Client: The target is a bacterial DUF5615 domain-containing protein: MNLVADESLLGAIIDRLRADGHTVRAIRDTNGGAPDTDVLTIAVNEHAVLLTQDKDFGELVFRNRLTHTGIVLIRLTGMSADDRAQLVSEVIRDHANELPTAFTVVSNNGVRIRPVTPP

The starting nanobody, numbered sequentially like the target, is: QWQLVESGGGLVQAGGSLRLSCTASGFRIRLYAMGWYRQTAGNEREWVAFINLAGSTKYADSVEGRFTISRDNAKNTVYLQMNSLKPEDTAVYYCAAITSDDLDSEPDYYWGQGTPVTVSS

Here is the predicted structure of the unmutated complex.
């Protein structure tokens, strides 16, 4: 699956998703310092799901209904890096067909997939 | 369709123990934080216990040290082990799946049917 990780995403999650066989562009490695709107554009142009832990970026996209090809906002606290990576790995595997057309929140309370209504 | 079915309630003497079970159908509890709540007649539901996706738990002060919440994702079941029961623990106990997140303005739940527990002196 094509994935873009913004600079907020925990490295253990990136490492796990690459080990699972996904293509992950890490913005910190290829486009460091890029503004949030550029990161979103990169993900859309690559037909990639954007992974972020930045609540403000995620809420901006959600509230303003910005065009995207899938957003996963990760809001996990009180979990080890390995547990976070495992949970995110399972979400991507189990919901691969839904994520490109949804705004998804992964939190301690669960996984919430919000399908984007087509134009 | 979603269902949560509690079982294991009943009549028990003070100091006794009960184990409540809550079995889900129509969805996988793996993706939800789960909780137990209780309610007496004429009162709002009171939070009792919470377990998140990673198995981390929290308890109301009135039950901490006596009650234990656990989950078995393979059996799609949540448990509440209730030890050292007191008459004030008498209530209808509800299992819940938390169906809200940070983007929702209010908490949201999917509720079970409830199982009554009576603790006699």
């Amino acid at each position: 699956m094509n994935l873009v990780a913004d600079e907020s995403l925990l490295g253990a999650i990136i490492d796990r998703l690459r080990a699972d066989g996904h293509t992950v562009r890490a913005i910190r490695d290829t486009n460091g310092g890029a503004p949030d709107t550029d990161v979103l554009t990169i993900a859309v142009n690559e037909h990639a799901v954007l992974l972020t832990q930045d609540k403000d970026f995620g809420e901006l996209v959600f509230r303003n209904r910005l065009t995207h090809t899938g957003i996963v906002l990760i809001r996990l606290t009180g979990m080890s890096a390995d547990d976070r990576a495992q949970l995110v790995s399972e979400v991507i595997r189990d919901h691969a067909n839904e994520l490109p057309t949804a705004f998804t929140v992964v939190s301690n309370n669960g996984v919430r997939i919000r399908p984007v209504t087509p134009p | 369709q979603w269902q949560l079915v509690e079982s294991g309630g009943g009549l028990v003497q003070a100091g006794g123990s009960l184990r409540l079970s809550c079995t889900a159908s129509g969805f996988r509890i793996r993706l939800y934080a789960m909780g137990w709540y209780r309610q007496t007649a004429g009162n709002e539901r009171e939070w009792v216990a919470f377990i998140n996706l990673a198995g981390s738990t929290k308890y109301a002060d009135s039950v901490e040290g006596r009650f234990t919440i656990s989950r078995d994702n393979a059996k799609n079941t949540v448990y509440l082990q209730m030890n050292s029961l007191k008459p004030e623990d008498t209530a209808v106990y509800y299992c819940a799946a938390i169906t809200s997140d940070d983007l929702d303005s209010e908490p949201d739940y999917y509720w079970g049917q409830g199982t009554p527990v009576t603790v006699s002196s």

Consultant: All structures and binding changes here are computed predictions, not laboratory measurements.

Client: How does swapping the binder's Ala33 to Lys affect the bound state?

Consultant: It is predicted to destabilise it. Ala33, in CDR1, rests against target Asn109, and their backbones share a hydrogen bond. The mutant has no reliable modelled pose, so I can only infer that a long, charged side chain suits this spot poorly. The starting design remains the incumbent, our best so far.

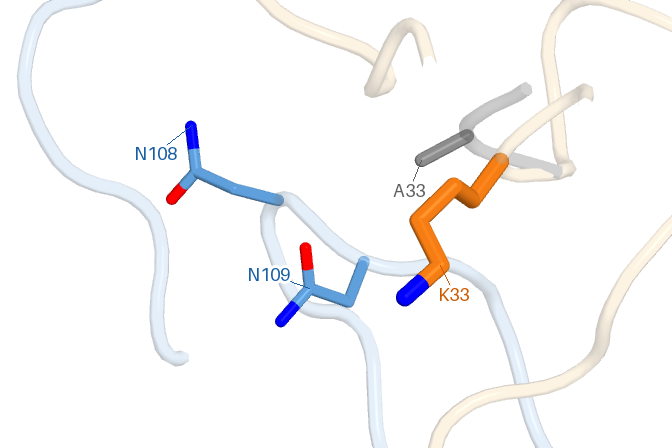
Binder Ala33 to Lys beside target Asn108 and Asn109, with the old side chain gray, the new one orange and target residues blue. These views use one predicted model apiece and draw its polar contacts as dashes; the description keeps to bonds found in a majority of the models.

Client: Does Asp102 to Pro improve binding?

Consultant: No, predicted binding is worse. This CDR3 aspartate forms a salt bridge with target Arg75, and the mutant cannot be placed with confidence. Proline both removes the charge and restricts the backbone, and either could matter.

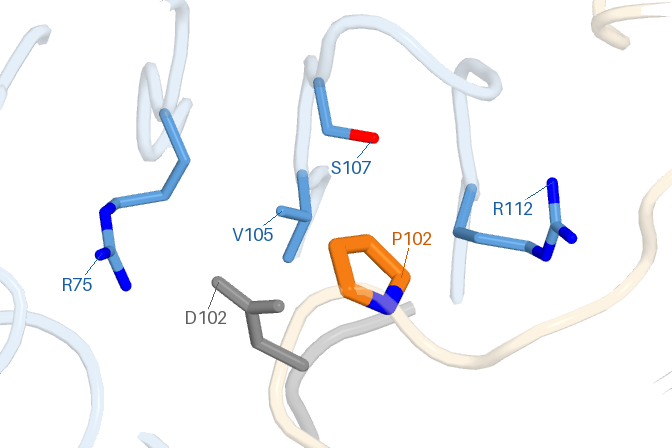
Binder Asp102 to Pro near target Arg75, Val105, Ser107 and Arg112.

Client: What does Ala33 to Leu do to affinity?

Consultant: It raises predicted affinity, making this mutant the incumbent. Leucine still touches target Asn109, though the backbone hydrogen bond goes. Binder Leu53 gains contact with target Asn108, and binder Thr99 trades its hydrogen bond to target Arg112 for packing against that residue and Gly110, while other CDR3 contacts lapse. A moderately larger nonpolar side chain may seat the loops better.

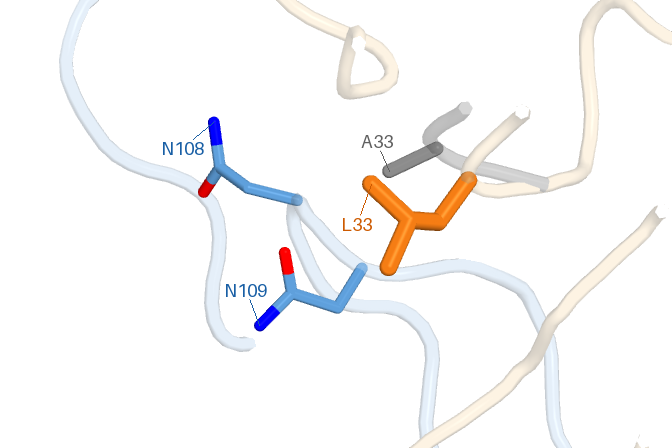
Binder Ala33 to Leu beside target Asn108 and Asn109.

Client: Is Tyr32 to Val expected to enhance or reduce affinity?

Consultant: It is expected to reduce it sharply, and no dependable pose emerges. Binder Tyr32 only grazes target Gly110 and Val111, so its contacts don't explain the loss. Perhaps the ring supports the shape of CDR1.

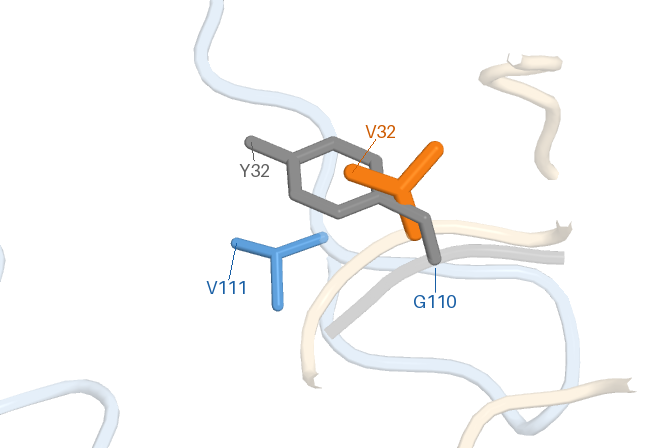
Binder Tyr32 to Val near target Gly110 and Val111.

Client: Which way does affinity shift with Arg30 to Trp plus Leu53 to Phe?

Consultant: Steeply downward, in the prediction. In the incumbent, Arg30 forms a salt bridge with target Glu90, while Leu53 in CDR2 nestles against target Leu87 and the Asn108 to Gly110 turn. The mutant's placement is uncertain. Lost charge pairing or crowding by the rings could be responsible, but the swaps can't be separated.

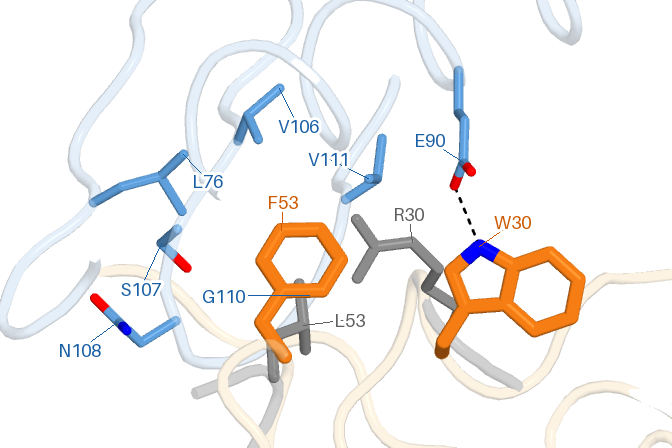
Binder Arg30 to Trp and Leu53 to Phe, with target residues including Glu90, Asn108 and Gly110.

Client: How would you characterise the impact of Thr99 to Trp on the bound state?

Consultant: The modelled bound state is destabilised. Like threonine, tryptophan at this CDR3 position lies against target Gly110, Val111 and Arg112, and it adds a backbone hydrogen bond to that arginine. The contacts don't account for the decline, though the ring may be too bulky.

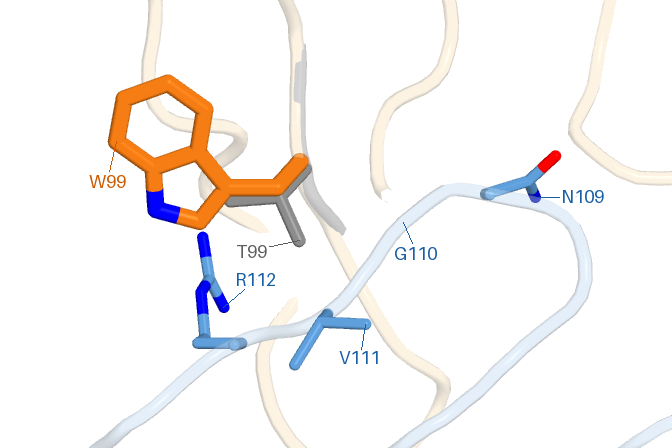
Binder Thr99 to Trp alongside target Asn109, Gly110, Val111 and Arg112.

Client: Does Ser100 to Gly with Asp108 to Arg improve binding?

Consultant: No, it weakens predicted binding. Binder Ser100 makes backbone hydrogen bonds with target Ser107 and Asn109, which glycine hardly reaches. Binder Asp108 forms a salt bridge with target Arg112, whereas arginine puts two positive charges together. Both changes plausibly hurt.

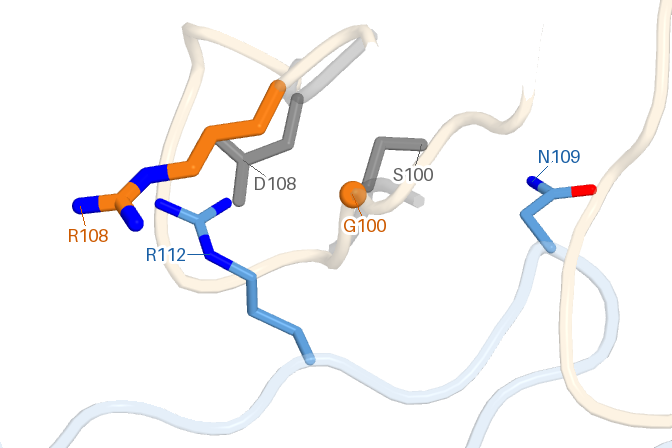
Binder Ser100 to Gly and Asp108 to Arg near target Asn109 and Arg112.

Client: What do Thr99 to Ser and Leu103 to Phe together do to affinity?

Consultant: They raise computed affinity, and both enter the incumbent. Binder Leu103, in CDR3, touches the target's Glu59, Phe62, Phe103 and Val105. Phenylalanine keeps those and adds target Gly58 and Leu73, but drops a backbone hydrogen bond to target Arg63. Binder Ser99 packs less than threonine but hydrogen-bonds to the target's Val111 backbone, and the salt bridge to target Arg75 disappears. The ring may fill a largely hydrophobic patch better, although neither swap can take sole credit.

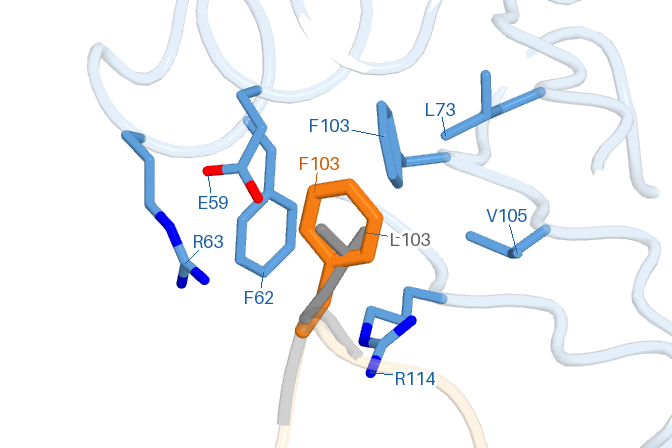
Binder Leu103 to Phe among target residues including Glu59, Phe62, Leu73, Phe103 and Val105.

Client: Should Leu31 to Tyr with Leu53 to Asn enhance or reduce affinity?

Consultant: The pair is expected to reduce it greatly. In CDR1, tyrosine keeps leucine's contacts with target Leu87, Val91 and Val111 and adds hydrogen bonds to target Asp94 and the Glu90 backbone. Binder Asn53 bonds to the target backbone at Ser107 and Asn108 but gives up packing against Leu87, Asn109 and Gly110. The new hydrogen bonds may not repay the lost packing and the cost of taking polar groups out of water.

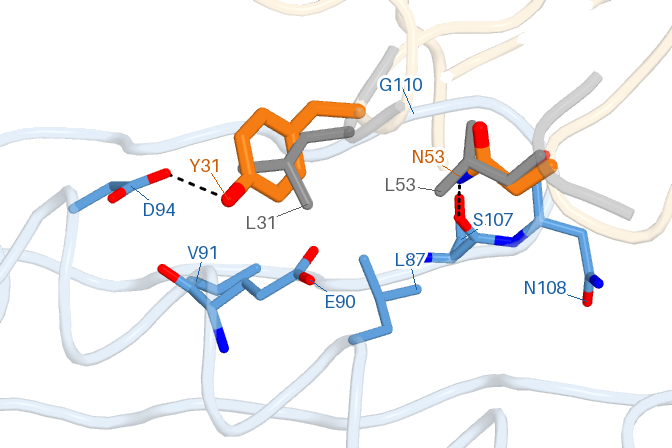
Binder Leu31 to Tyr and Leu53 to Asn, with target residues including Leu87, Glu90, Asp94, Ser107 and Asn108.

Client: Predict the direction in which the binder's Phe103 to Trp shifts affinity.

Consultant: Downward; predicted affinity drops. Tryptophan keeps most of phenylalanine's partners, exchanging target Gly58 for Lys55. That hardly explains the result, but the larger ring may fit the patch less snugly.

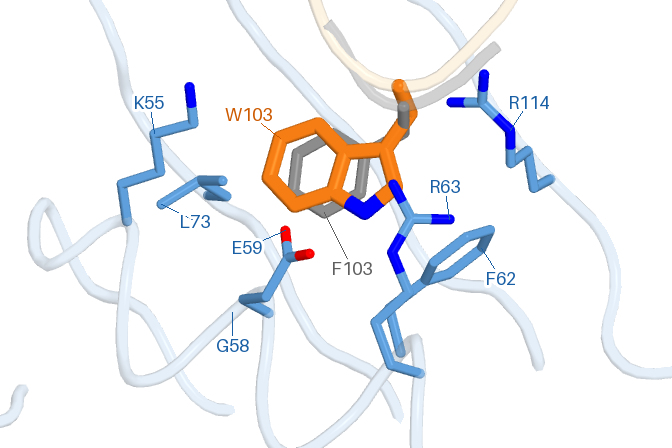
Binder Phe103 to Trp among target residues including Lys55, Gly58, Phe62 and Leu73.

Client: What happens to the bound state with Phe103 to Asn and Glu106 to Ser?

Consultant: It is predicted to be strongly destabilised, with no trustworthy pose. The incumbent's Phe103 covers the patch around target Phe62 and Leu73, and its Glu106 has a backbone hydrogen bond to target Arg112. A small amide probably replaces the ring poorly, though losing the acid may contribute.

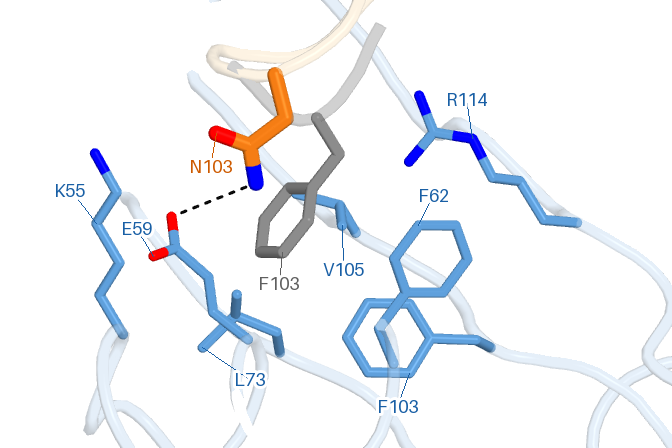
Binder Phe103 to Asn among target residues including Phe62, Leu73, Phe103 and Val105.

Client: Do Ser100 to Leu and Asp104 to Leu improve binding?

Consultant: No, modelled binding is worse. Binder Leu100 preserves serine's backbone hydrogen bonds. Binder Leu104 replaces a salt bridge to target Arg112 with packing against target Phe62, Val105, Arg112 and Arg114. Binder Asp101 also loses its bridge to target Arg114, although the one to target Arg75 returns. I infer that these arginines prefer acidic partners to extra nonpolar surface.

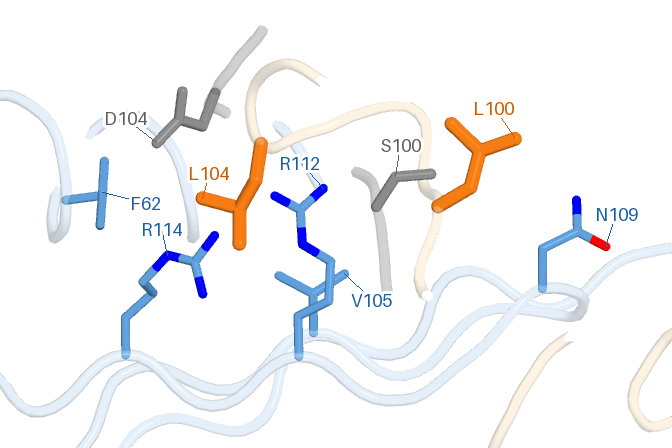
Binder Ser100 to Leu and Asp104 to Leu near target Phe62, Val105, Asn109, Arg112 and Arg114.

Client: What does Ser100 to Glu with Asp108 to Ile do to affinity?

Consultant: It lowers predicted affinity substantially. Binder Glu100 retains the backbone bonds and adds a hydrogen bond to target Asn109. However, binder Ile108 merely touches target Arg112 where aspartate makes a salt bridge, and binder Asp101 loses its bridge to the same arginine. Leaving that charge less compensated may outweigh the gains.

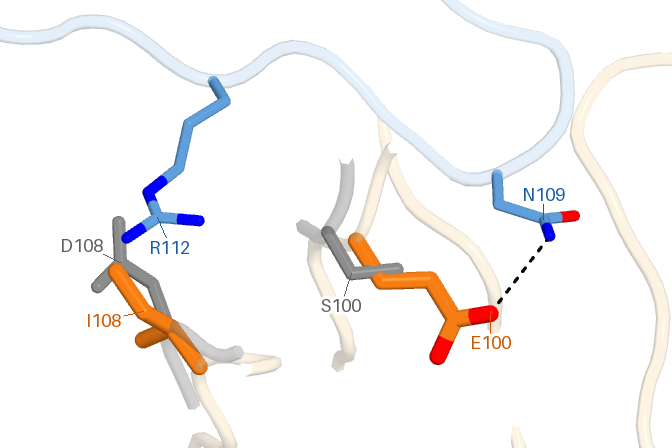
Binder Ser100 to Glu and Asp108 to Ile beside target Asn109 and Arg112.

Client: Is Leu53 to Gln expected to be affinity-enhancing or affinity-reducing?

Consultant: It is expected to be strongly reducing. Leucine sits between target Leu87 and the turn around Asn108, while the mutant finds no convincing pose. This single swap suggests that the position needs a nonpolar side chain, in keeping with the earlier mutant carrying asparagine there.

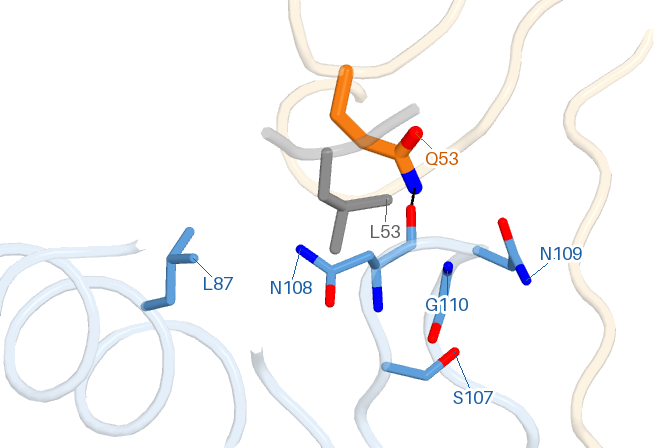
Binder Leu53 to Gln near target Leu87, Ser107, Asn108, Asn109 and Gly110.

Client: In which direction do Arg30 to His and Ala54 to Trp move affinity?

Consultant: Far downward, by the prediction. Histidine turns the salt bridge with target Glu90 into a hydrogen bond. In CDR2, tryptophan keeps alanine's contact with target Met79 and reaches target Asn108, but binder Asn52 loses its contact with that residue and binder Leu53 its backbone bond to it. Weaker charge pairing and a displaced loop are both possible causes.

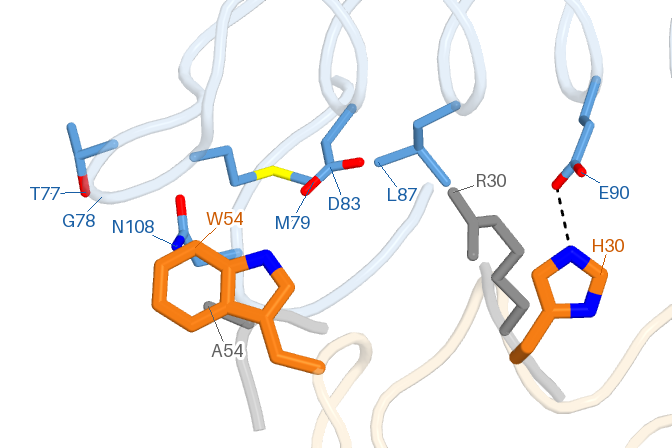
Binder Arg30 to His and Ala54 to Trp, with target residues including Met79, Glu90 and Asn108.

Client: How do Asp104 to Leu and Glu106 to Ile affect the bound state?

Consultant: The computed bound state is heavily destabilised. Binder Leu104 again exchanges a salt bridge with target Arg112 for packing, and binder Asp101 again loses its bridge to target Arg114. Binder Ile106 keeps the backbone hydrogen bond to target Arg112, so the likelier problem is removing two negative charges near the target's arginines.

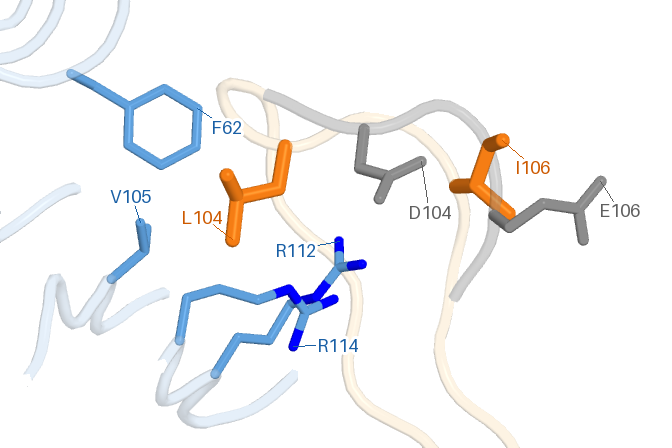
Binder Asp104 to Leu and Glu106 to Ile near target Phe62, Val105, Arg112 and Arg114.

Client: Does Leu33 to Lys with Ser99 to Ile improve binding?

Consultant: No, predicted binding is much worse. Lysine still touches target Asn109 and gains a backbone bond with it. Isoleucine lacks serine's hydrogen bond to target Val111, and neighbouring binder Ser100 loses its bonds to target Ser107 and Asn109. Lysine is a suspect, since it also fares poorly alone, but this pair doesn't isolate it.

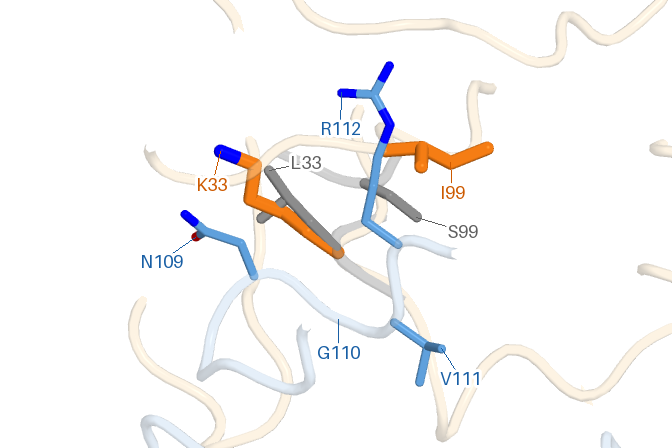
Binder Leu33 to Lys and Ser99 to Ile alongside target Asn109, Gly110, Val111 and Arg112.

Client: What do Leu33 to Tyr and Ser99 to Asn do to affinity?

Consultant: They lower expected affinity severely. The incumbent's Leu33 touches target Asn109, and its Ser99 bonds to the target's Val111 backbone. The mutant's pose is too uncertain for comparing contacts. Tyrosine might crowd the target's turn, or asparagine might suit the adjoining strand poorly.

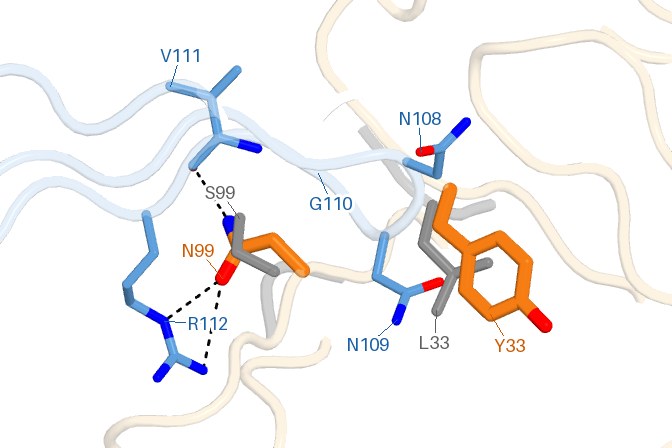
Binder Leu33 to Tyr and Ser99 to Asn alongside target Asn108 through Arg112.

Client: Is Leu31 to Phe with Ser99 to Ile expected to enhance or reduce affinity?

Consultant: It is expected to enhance it, and this mutant becomes the incumbent. Phenylalanine keeps leucine's contacts, including the backbone bond with target Val111, and extends to target Glu90, Asp94 and His95. Isoleucine gives up serine's hydrogen bond but lies along target Gly110, Val111 and Arg112, with a backbone bond to the arginine. The bridge to target Arg75 returns, while binder Ser100 loses its bond to target Ser107. Broader packing plausibly helps, but Ile99 also appears in the losing Lys33 mutant, so its value may depend on context.

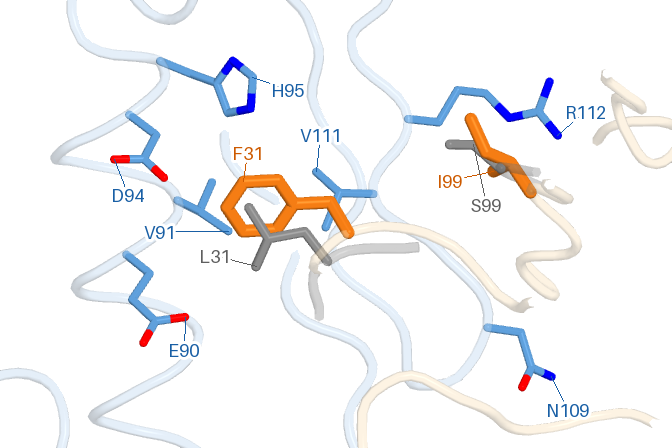
Binder Leu31 to Phe and Ser99 to Ile, with target residues including Glu90, Asp94, His95, Val111 and Arg112.

Client: Which design is best overall?

Consultant: That incumbent, which has a confidently modelled interface and is predicted to bind far better than the start. It carries Leu31 to Phe, Ala33 to Leu, Thr99 to Ile and Leu103 to Phe: QWQLVESGGGLVQAGGSLRLSCTASGFRIRFYLMGWYRQTAGNEREWVAFINLAGSTKYADSVEGRFTISRDNAKNTVYLQMNSLKPEDTAVYYCAAIISDDFDSEPDYYWGQGTPVTVSS

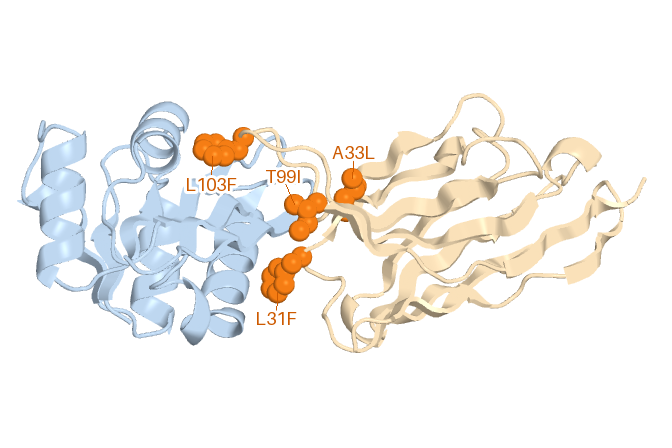
The whole final complex, with the target pale blue, the binder pale orange and side chains that differ from the start as orange spheres.

Client: What does this target want from a binder?

Consultant: The predictions favor well-sized hydrophobic side chains: phenylalanine at binder position 31 against the target helix bearing Leu87 and Val91, and another at binder position 103 on the patch around target Phe62 and Leu73. Along the target's turn and strand from Asn108 to Arg112, they favor leucines at binder positions 33 and 53 and, alongside Phe31, isoleucine at 99, supported by backbone hydrogen bonds.

They also favor complementary charges, with binder Arg30 facing target Glu90, binder Asp102 facing target Arg75, and the acids at binder positions 101, 104, 106 and 108 retained around target Arg112.

They argue against tryptophan at binder positions 99 and 103, lysine at 33, polar side chains at 53, valine in place of Tyr32, and stripping acids from CDR3, though some of that evidence comes from paired swaps. Extra contacts seem a poor trade when they cost a salt bridge to target Arg112 or a snug hydrophobic fit.